The starting design is a helical minibinder of 80 residues, aimed at aspartate ammonia-lyase from a Candidatus Bathyarchaeota archaeon. Every structure and every change in binding described here comes from computation, not from measurement.

Target sequence: MVKKQDKSLIGMAGAYYVAAELCKRGFIALLTSRNTRGADIICSKMDTGKTAFIQVKTVYGSKPRWPFNKKVEEGISENLFYVLVKLNEGIGHPDFHIVPSKILAKKIREEHRRWLEENPSHKDNPMRTFSDENNEFKDKWDLIIDFLNS

Starting design: MDLLAIAVKIAKNFESAPARQVAKILQNFAKNDITLREVKWLINMTRAIKNFSKDPKEKAELEKLLKVLEEIYKELEKKQ

The two are predicted to dock like this:
């Protein structure tokens, strides 16, 4: 079982991986305090100052499913992106799924609605799950790149 | 007048993660020479952070900072 301390390290690892990927693509990636409101990474194009705000969500395992709180449904901005990271149990390279905040909020709300409808014993709660089993969002760095270049 | 010192003082009270990144950048600029390109970048990034913020008090403080940064830009332009 993952302990609280291990979850913090897992989150830090994900943020470092995402920042590195953004820097490799030629952008400034500024890591923030992960326990503070806002964004985990501020990603900016040096030439223009165009800026994207990035939330990183990391899971240790290999399943493309990430837990969220229902509050994510309200966190929509044209310049806010989620990068969802799978560490694959520390084996090999992590996987990245890039989702604009509007799309994430919509899919999470829809997924929770279906979960409630599928079984009457399922009680509403603040827990949410985002799944990308079909890899629709895998390696979609162009979503962030195209925004920063616009 | 030390415009960078004024900018740093404004930024000390920022609380959100994005706004605090601006404060860190300003402290680094206060220790090193800042270029016209860097000030322009910082202005545009700070404006994005202001627009991203949902806290009216933070937005007002970021607007004050933007005005100081624009004055810094003008001063550096004169040296170009």
């Amino acid at each position: 079982m993952v302990k609280k301390q291990d979850k913090s390290l897992i989150g830090m690892a994900g943020a470092y991986y995402v920042a590195a990927e953004l820097c490799k693509r030629g952008f400034i990636a500024l890591l923030t305090s992960r326990n503070t409101r806002g964004a985990d990474i501020i990603c900016s194009k040096m030439d223009t100052g165009k800026t994207a705000f990035i939330q990183v969500k990391t899971v240790y395992g290999s399943k493309p499913r990430w837990p969220f709180n229902k509050k994510v449904e309200e966190g929509i901005s044209e310049n806010l992106f989620y990068v969802l990271v799978k560490l694959n149990e520390g084996i090999g390279h992590p996987d990245f799924h890039i989702v604009p905040s509007k799309i994430l909020a919509k899919k999470i709300r829809e997924e929770h609605r279906r979960w409630l409808e599928e079984n009457p014993s399922h009680k509403d709660n603040p827990m949410r799950t985002f799944s990308d089993e079909n890899n629709e969002f895998k390696d979609k760095w162009d979503l962030i790149i195209d925004f920063l270049n616009s | 007048m030390d415009l960078l010192a004024i900018a740093v003082k404004i930024a000390k009270n920022f609380e959100s993660a994005p706004a605090r990144q601006v404060a860190k950048i300003l402290q680094n600029f206060a220790k090193n020479d800042i270029t016209l390109r860097e000030v322009k970048w910082l202005i545009n990034m700070t404006r994005a952070i202001k627009n991203f913020s949902k806290d009216p008090k933070e937005k007002a403080e970021l607007e004050k900072l933007l005005k100081v940064l624009e004055e810094i830009y003008k001063e550096l332009e004169k040296k170009q």

The binder rests mainly on its third helix. Its Trp41, Met45, Ala48, Ile49 and Phe52 lie across a largely nonpolar patch of target strands that includes Ile28, Leu30, Ile42, Thr51, Phe53 and Leu80. At one edge, binder Arg37 forms a salt bridge with target Asp47, and binder Asn44 hydrogen-bonds to the backbone of target Thr48. The second helix adds contacts through Ala17 and Ile25. Each mutant is built on the working design, the best so far, and compared with it; mutations always refer to the binder.

Would ordering Ile25 to Met with Phe52 to Leu give me a better binder than I have now?

Result: No, a far worse one is predicted. Ile25 touches target Leu30, and Phe52 lies against target Phe53 and Leu80, but the mutant cannot be placed reliably. Leucine may be a poor substitute for a broad aromatic ring, though either mutation could be responsible.

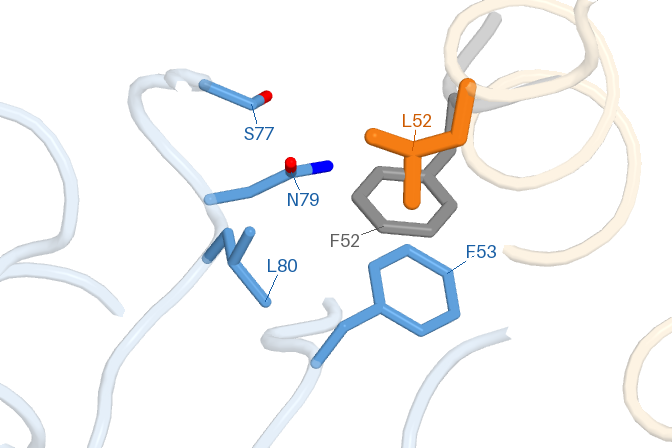
Phe52 to Leu near target Phe53 and Leu80, with the old side chain gray, the new one orange and target residues blue. Dashes in these pictures mark polar contacts in a single prediction; the text follows the consensus of the predictions, so the two can differ.

Consider Arg20 to Leu with Ile49 to Thr. Does the pair raise, lower, or preserve binding?

Result: It preserves predicted binding, and the working design stays as it is. Position 20 has no lasting target contact either way. Thr49 keeps target Phe53 but gives up Ile42, while binder Trp41 loses target Gly49. Threonine branches like isoleucine, which may make it an adequate stand-in.

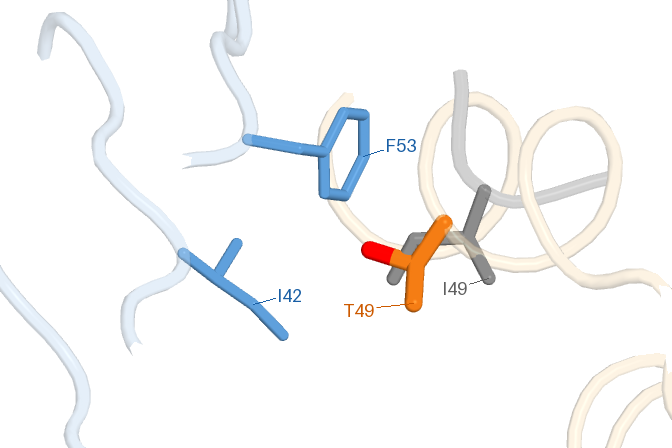
Ile49 to Thr beside target Ile42 and Phe53.

Does Ser16 to His with Met45 to Ser do anything to binding at all?

Result: Yes, it greatly weakens predicted binding. Loop residue Ser16 has no stable partner on the target, whereas Met45 covers target Leu30. The mutant finds no dependable position, plausibly because a small polar serine leaves that nonpolar surface uncovered.

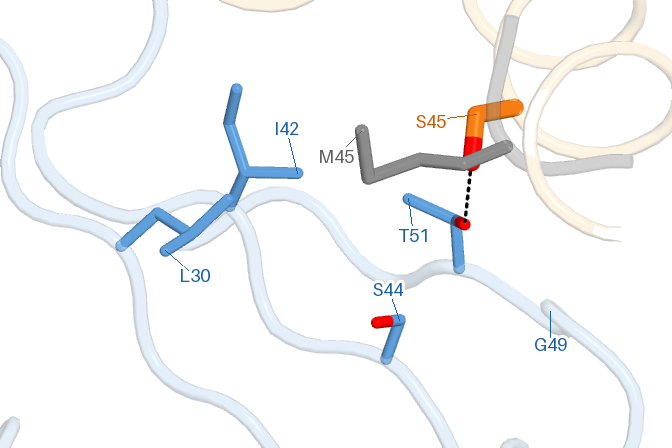
Met45 to Ser near target Leu30, Ile42 and Thr51.

Should I expect Arg37 to Ile, Glu38 to Leu and Phe52 to His to leave binding intact, or change it?

Result: Expect a change, much for the worse. Ile37 cannot form the salt bridge to target Asp47, and Leu38 simply inherits the contact with target Met46. His52 still meets target Phe53 but no longer Leu80, suggesting that a smaller, more polar ring fills this spot poorly.

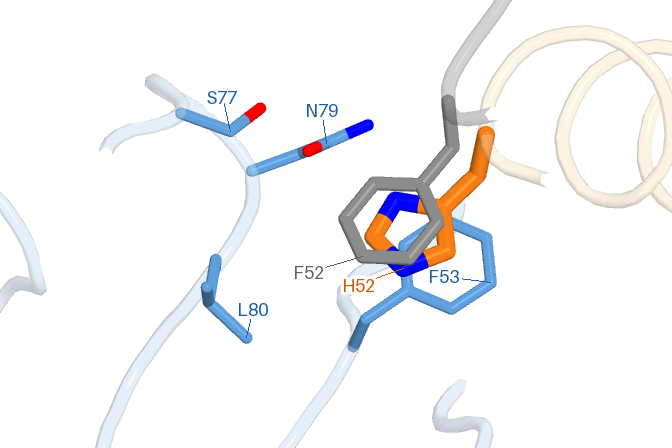
Phe52 to His beside target Phe53 and Leu80.

Would swapping both Ile49 and Phe52 to Met give me a better binder?

Result: No, the prediction is far worse. Met49 retains target Ile42 and Phe53, while Met52 retains target Phe53 and Leu80 and adds Ser77. The contacts don't explain the drop, although flexible chains may fit less snugly than the stiffer originals.

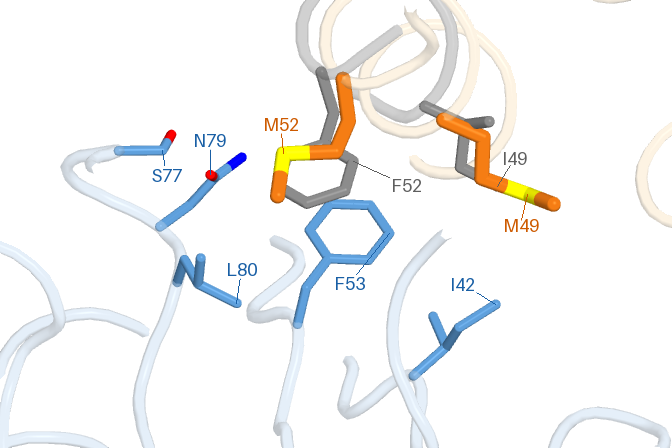
Phe52 to Met and Ile49 to Met among target Ile42, Phe53, Ser77 and Leu80.

Consider Met45 to Leu with Ala48 to Val. Is binding raised, lowered, or preserved?

Result: Predicted binding is sharply lowered. The original residues touch target Leu30 and Thr51 respectively, and the mutant has no convincing docked position. Both replacements are nonpolar, so shape is the likelier problem: valine adds bulk right next to the helix backbone.

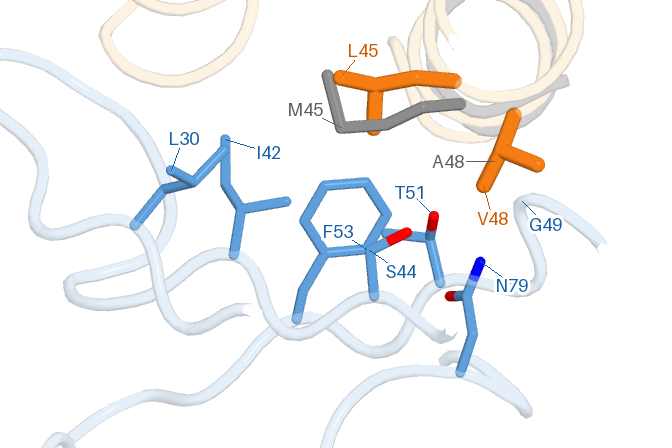
Met45 to Leu and Ala48 to Val near target Leu30, Thr51 and Phe53.

Does combining Asn44 to Asp, Ala48 to Phe and Lys54 to Ile affect binding at all?

Result: Yes, it is computed to weaken it severely. No trustworthy complex emerges. Lys54 has no firm target contact to lose, but aspartate cannot donate a hydrogen bond as Asn44 may do to the target Thr48 backbone. Phenylalanine may also crowd target Thr51.

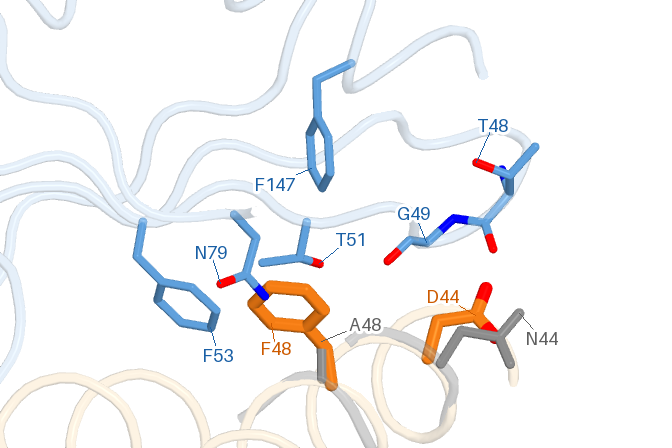
Ala48 to Phe and Asn44 to Asp, laid onto the earlier pose near target Thr48, Gly49 and Thr51.

Should I expect Ala17 to Gln with Ala48 to Tyr to leave binding intact?

Result: No, expect it to become far worse. Gln17 loses alanine's contact with target Thr36, Tyr48 lies against target Lys50 and Thr51, and the whole binder shifts. Its second helix gains contacts with target Thr32 and Phe53, but the Arg37 salt bridge, the Asn44 hydrogen bond and Trp41's contact with target Gly49 disappear. The large ring may be levering the third helix out of place.

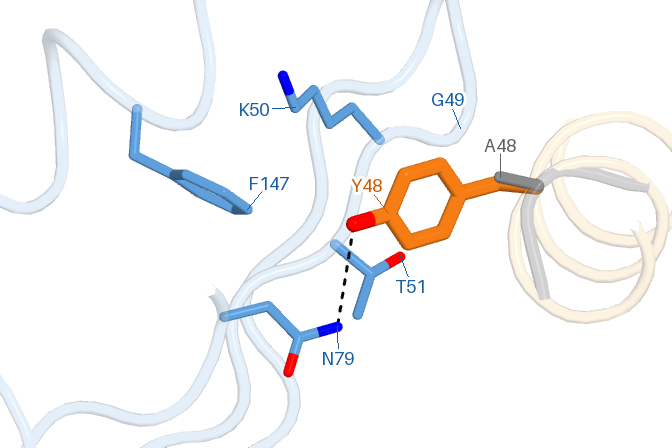
Ala48 to Tyr near target Lys50 and Thr51, with the old binder laid onto the new pose.

Would Arg20 to Tyr with Ala48 to Leu be a better binder to order?

Result: No, it is predicted to be much worse. Arg20 has no regular target partner, Ala48 sits against target Thr51, and the mutant's placement is uncertain. Valine, phenylalanine, tyrosine and leucine at position 48 have all accompanied large losses. None came alone, but together they suggest very little room.

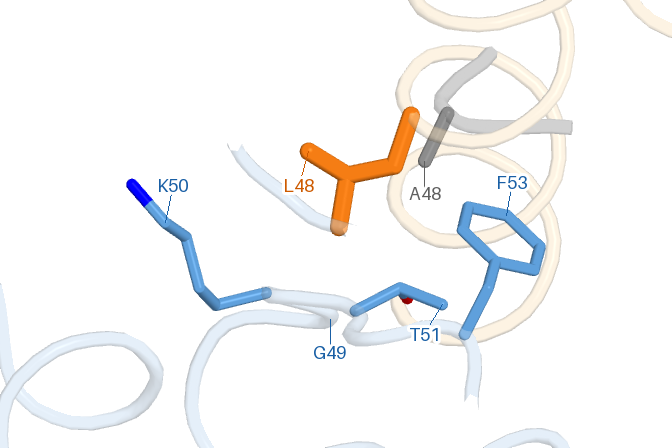
Ala48 to Leu, laid onto the earlier pose near target Thr51 and Phe53.

Consider Pro18 to Ala, Gln21 to Lys and Trp41 to Phe. Do they raise, lower, or preserve binding?

Result: They raise predicted binding, and this mutant becomes the working design. Position 18 still only grazes target Ile42. Lys21 turns a glancing contact into a hydrogen bond with the target Leu31 backbone. Phe41 gives up tryptophan's hydrogen bond to target Ser44 but nestles against it, along with Ile28, Met46 and Gly49. The Arg37 salt bridge goes too, so neither lost interaction seems essential. Credit for the gain cannot be divided among the mutations.

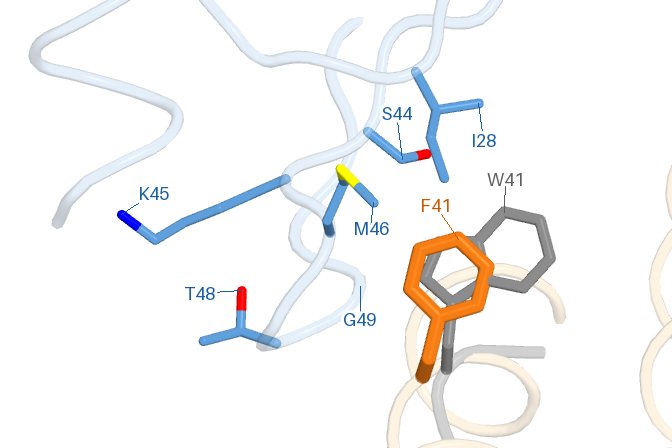
Trp41 to Phe among target Ile28, Ser44, Met46 and Gly49.

Does Arg37 to Ser with Phe41 to Asp do anything to binding?

Result: Yes, it weakens it drastically in the prediction. Arg37 now only brushes target Asp47, so the lack of a credible complex more likely reflects position 41. Aspartate puts a charge where a ring covered target Ile28 and Met46.

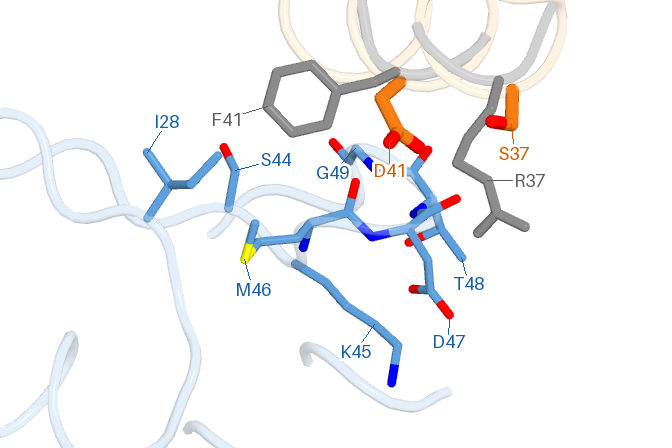
Phe41 to Asp and Arg37 to Ser, laid onto the earlier pose near target Ile28, Met46 and Asp47.

Should I expect Lys21 to Arg, Lys40 to Asp and Met45 to Glu to change binding or leave it intact?

Result: Expect a large change for the worse. The mutant has no reliable placement. Arginine may not reproduce Lys21's bond to the target Leu31 backbone, and Lys40 hardly reaches target Thr48. Glu45 is the strongest suspect, since burying a charge against target Leu30 would be costly.

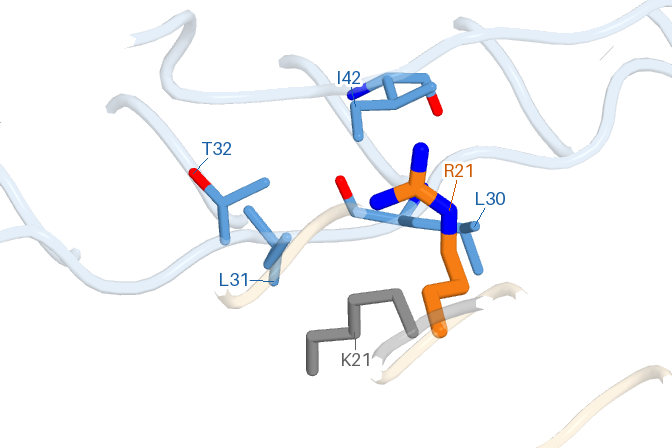
Lys21 to Arg, laid onto the earlier pose near target Leu30, Leu31 and Thr32.

Would ordering Lys40 to His with Phe52 to Val improve on what I have?

Result: No, a much worse binder is predicted. Lys40 is marginal to the interface, but Phe52 now spans target Gly38, Phe53 and Leu80. Valine is probably too short to do the same, and the mutant does not dock convincingly.

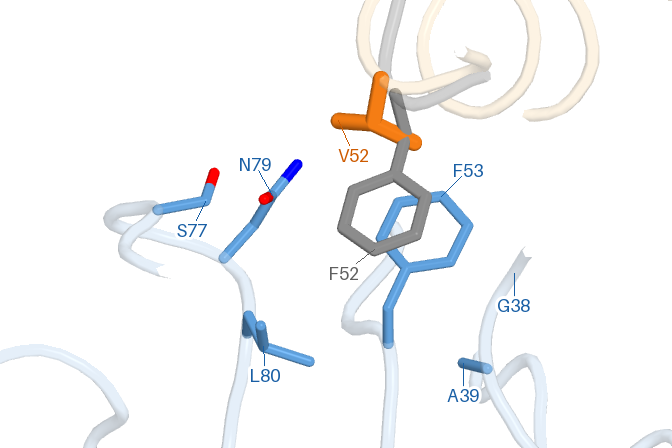
Phe52 to Val, laid onto the earlier pose near target Gly38, Phe53 and Leu80.

Consider Ala17 to Ser with Lys54 to Asp. Does binding rise, fall, or hold?

Result: Predicted binding rises, and both mutations join the working design. Ala17 only skims target Ser33, whereas serine's hydroxyl lets it hydrogen-bond to that residue's backbone. Position 54 trades a backbone hydrogen bond to target Arg37 for close contact, with a negative charge that should suit arginine. Binder Phe52 now makes its own backbone bond to target Arg37 and leans on both it and Thr36. Either mutation, or both, may be helping to grip this target loop.

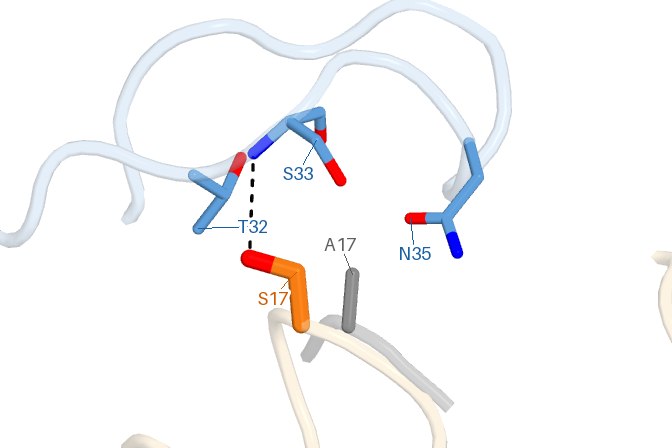
Ala17 to Ser beside target Thr32, Ser33 and Asn35.

Do Lys40 to Tyr, Ser53 to Pro and Asp54 to Asn together do anything to binding?

Result: Yes, they weaken modelled binding greatly. Tyr40 settles against target Thr48, and binder Ser17 gains target Thr32. However, Pro53 and Asn54 fall away from the target loop, binder Phe52 loses target Thr36 and its bond to Arg37, and binder Ile49 loses target Ile42. Proline may distort the binder's loop, and asparagine removes the charge facing target Arg37.

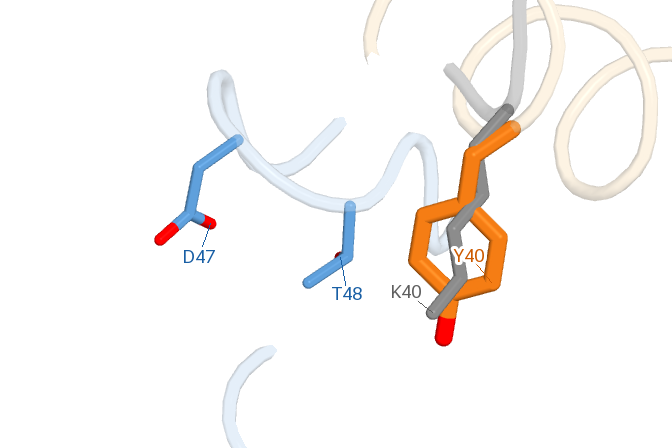
Lys40 to Tyr beside target Asp47 and Thr48.

Should I expect Asp2 to Asn with Met45 to Leu to leave binding intact, or change it?

Result: Expect a change for the better, and this becomes the working design. Position 2 stays clear of the target. Leu45 contacts target Thr51 in place of Leu30, which binder Ile25 now touches again. Leucine is the likelier contributor, though it is not isolated. Its success also casts suspicion on Val48 in the earlier pairing, albeit in a different background.

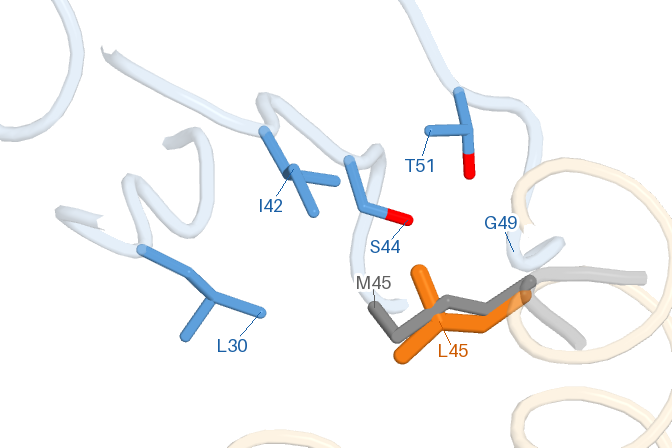
Met45 to Leu near target Leu30, Ile42 and Thr51.

Would Asn44 to Arg with Leu65 to Ile give me a better binder?

Result: No, a worse one is predicted. Arg44 keeps the hydrogen bond to the target Thr48 backbone and the contact with Gly49, and position 65 stays off the interface. Binder Ser17 and Phe29 even gain target Thr32 and Met46 respectively, so the contacts leave this decline unexplained.

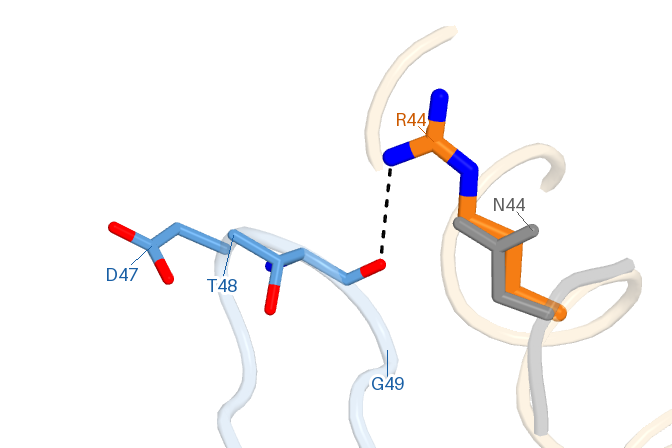
Asn44 to Arg beside target Asp47, Thr48 and Gly49.

Consider Ala18 to His with Phe52 to Asp. Will they raise, lower, or preserve binding?

Result: They lower predicted binding steeply, leaving no dependable complex. Ala18 lies just within reach of target Thr32, Thr36 and Ile42, where histidine may be cramped. Aspartate cannot replace the nonpolar face that Phe52 presents to target Phe53 and Leu80, even with target Arg37 nearby.

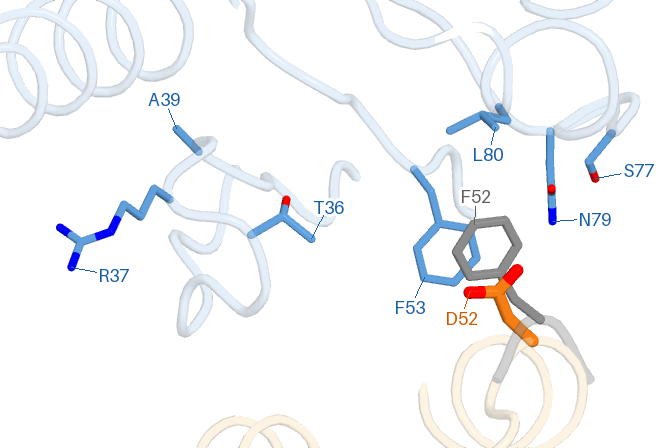
Phe52 to Asp near target Thr36, Arg37, Phe53 and Leu80.

Does Phe41 to Tyr with Leu45 to Ala affect binding at all?

Result: Yes, it is predicted to weaken it greatly, and the mutant's position is uncertain. Tyrosine's hydroxyl may not fit where Phe41 meets target Ile28, Ser44, Met46 and Gly49. Alanine may leave a gap where Leu45 meets target Thr51.

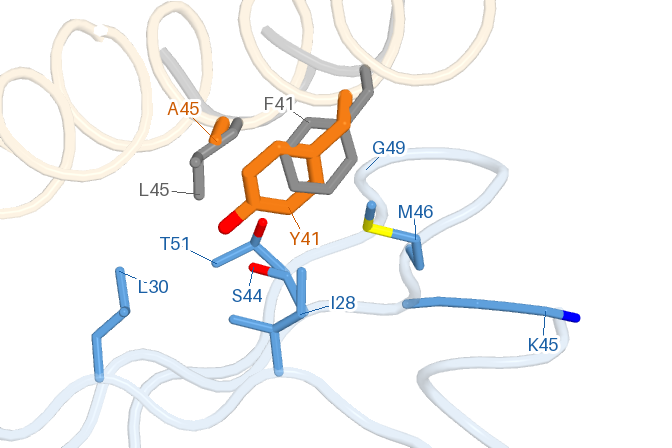
Phe41 to Tyr and Leu45 to Ala among target Ile28, Ser44, Met46 and Thr51.

The best design overall carries Asp2 to Asn, Ala17 to Ser, Pro18 to Ala, Gln21 to Lys, Trp41 to Phe, Met45 to Leu and Lys54 to Asp. It is predicted to bind far better than the start, with a confidently modelled interface.

Final design: MNLLAIAVKIAKNFESSAARKVAKILQNFAKNDITLREVKFLINLTRAIKNFSDDPKEKAELEKLLKVLEEIYKELEKKQ

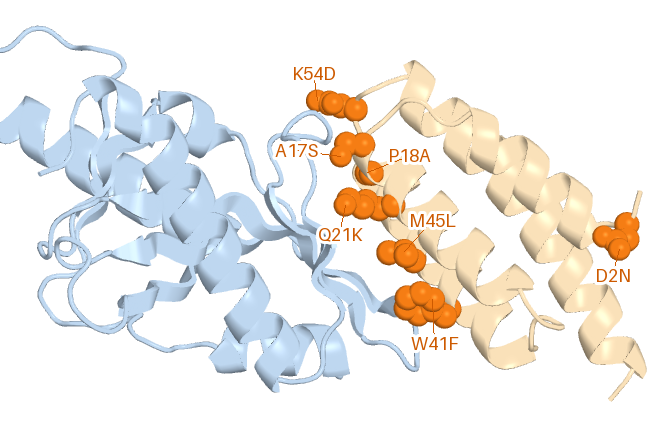
The final complex, with the target pale blue, the binder pale orange and side chains that differ from the start as orange spheres.

Against this target, the predictions favor a closely fitted nonpolar face on the binder's third helix. That means Phe41 over target Ile28 and Met46, Leu45 and a small Ala48 against target Thr51, and Phe52 against target Phe53 and Leu80. Ile49 covers target Ile42 and Phe53, though threonine appears tolerable there, and binder Ile25 covers target Leu30.

Around that face, they favor polar side chains that can reach the target's backbone: binder Ser17 to Ser33, Lys21 to Leu31 and Asn44 to Thr48. Binder Asp54 and Glu58 hold the target loop at Arg37 and Thr36 respectively.

The predictions argue against enlarging position 48, replacing Phe52, shrinking position 45, putting charge at 41 or 45, or disturbing the binder loop at 53 and 54. Because every mutant combines mutations, these preferences are inferences, firmest at positions 48 and 52, where varied replacements all accompany large predicted losses.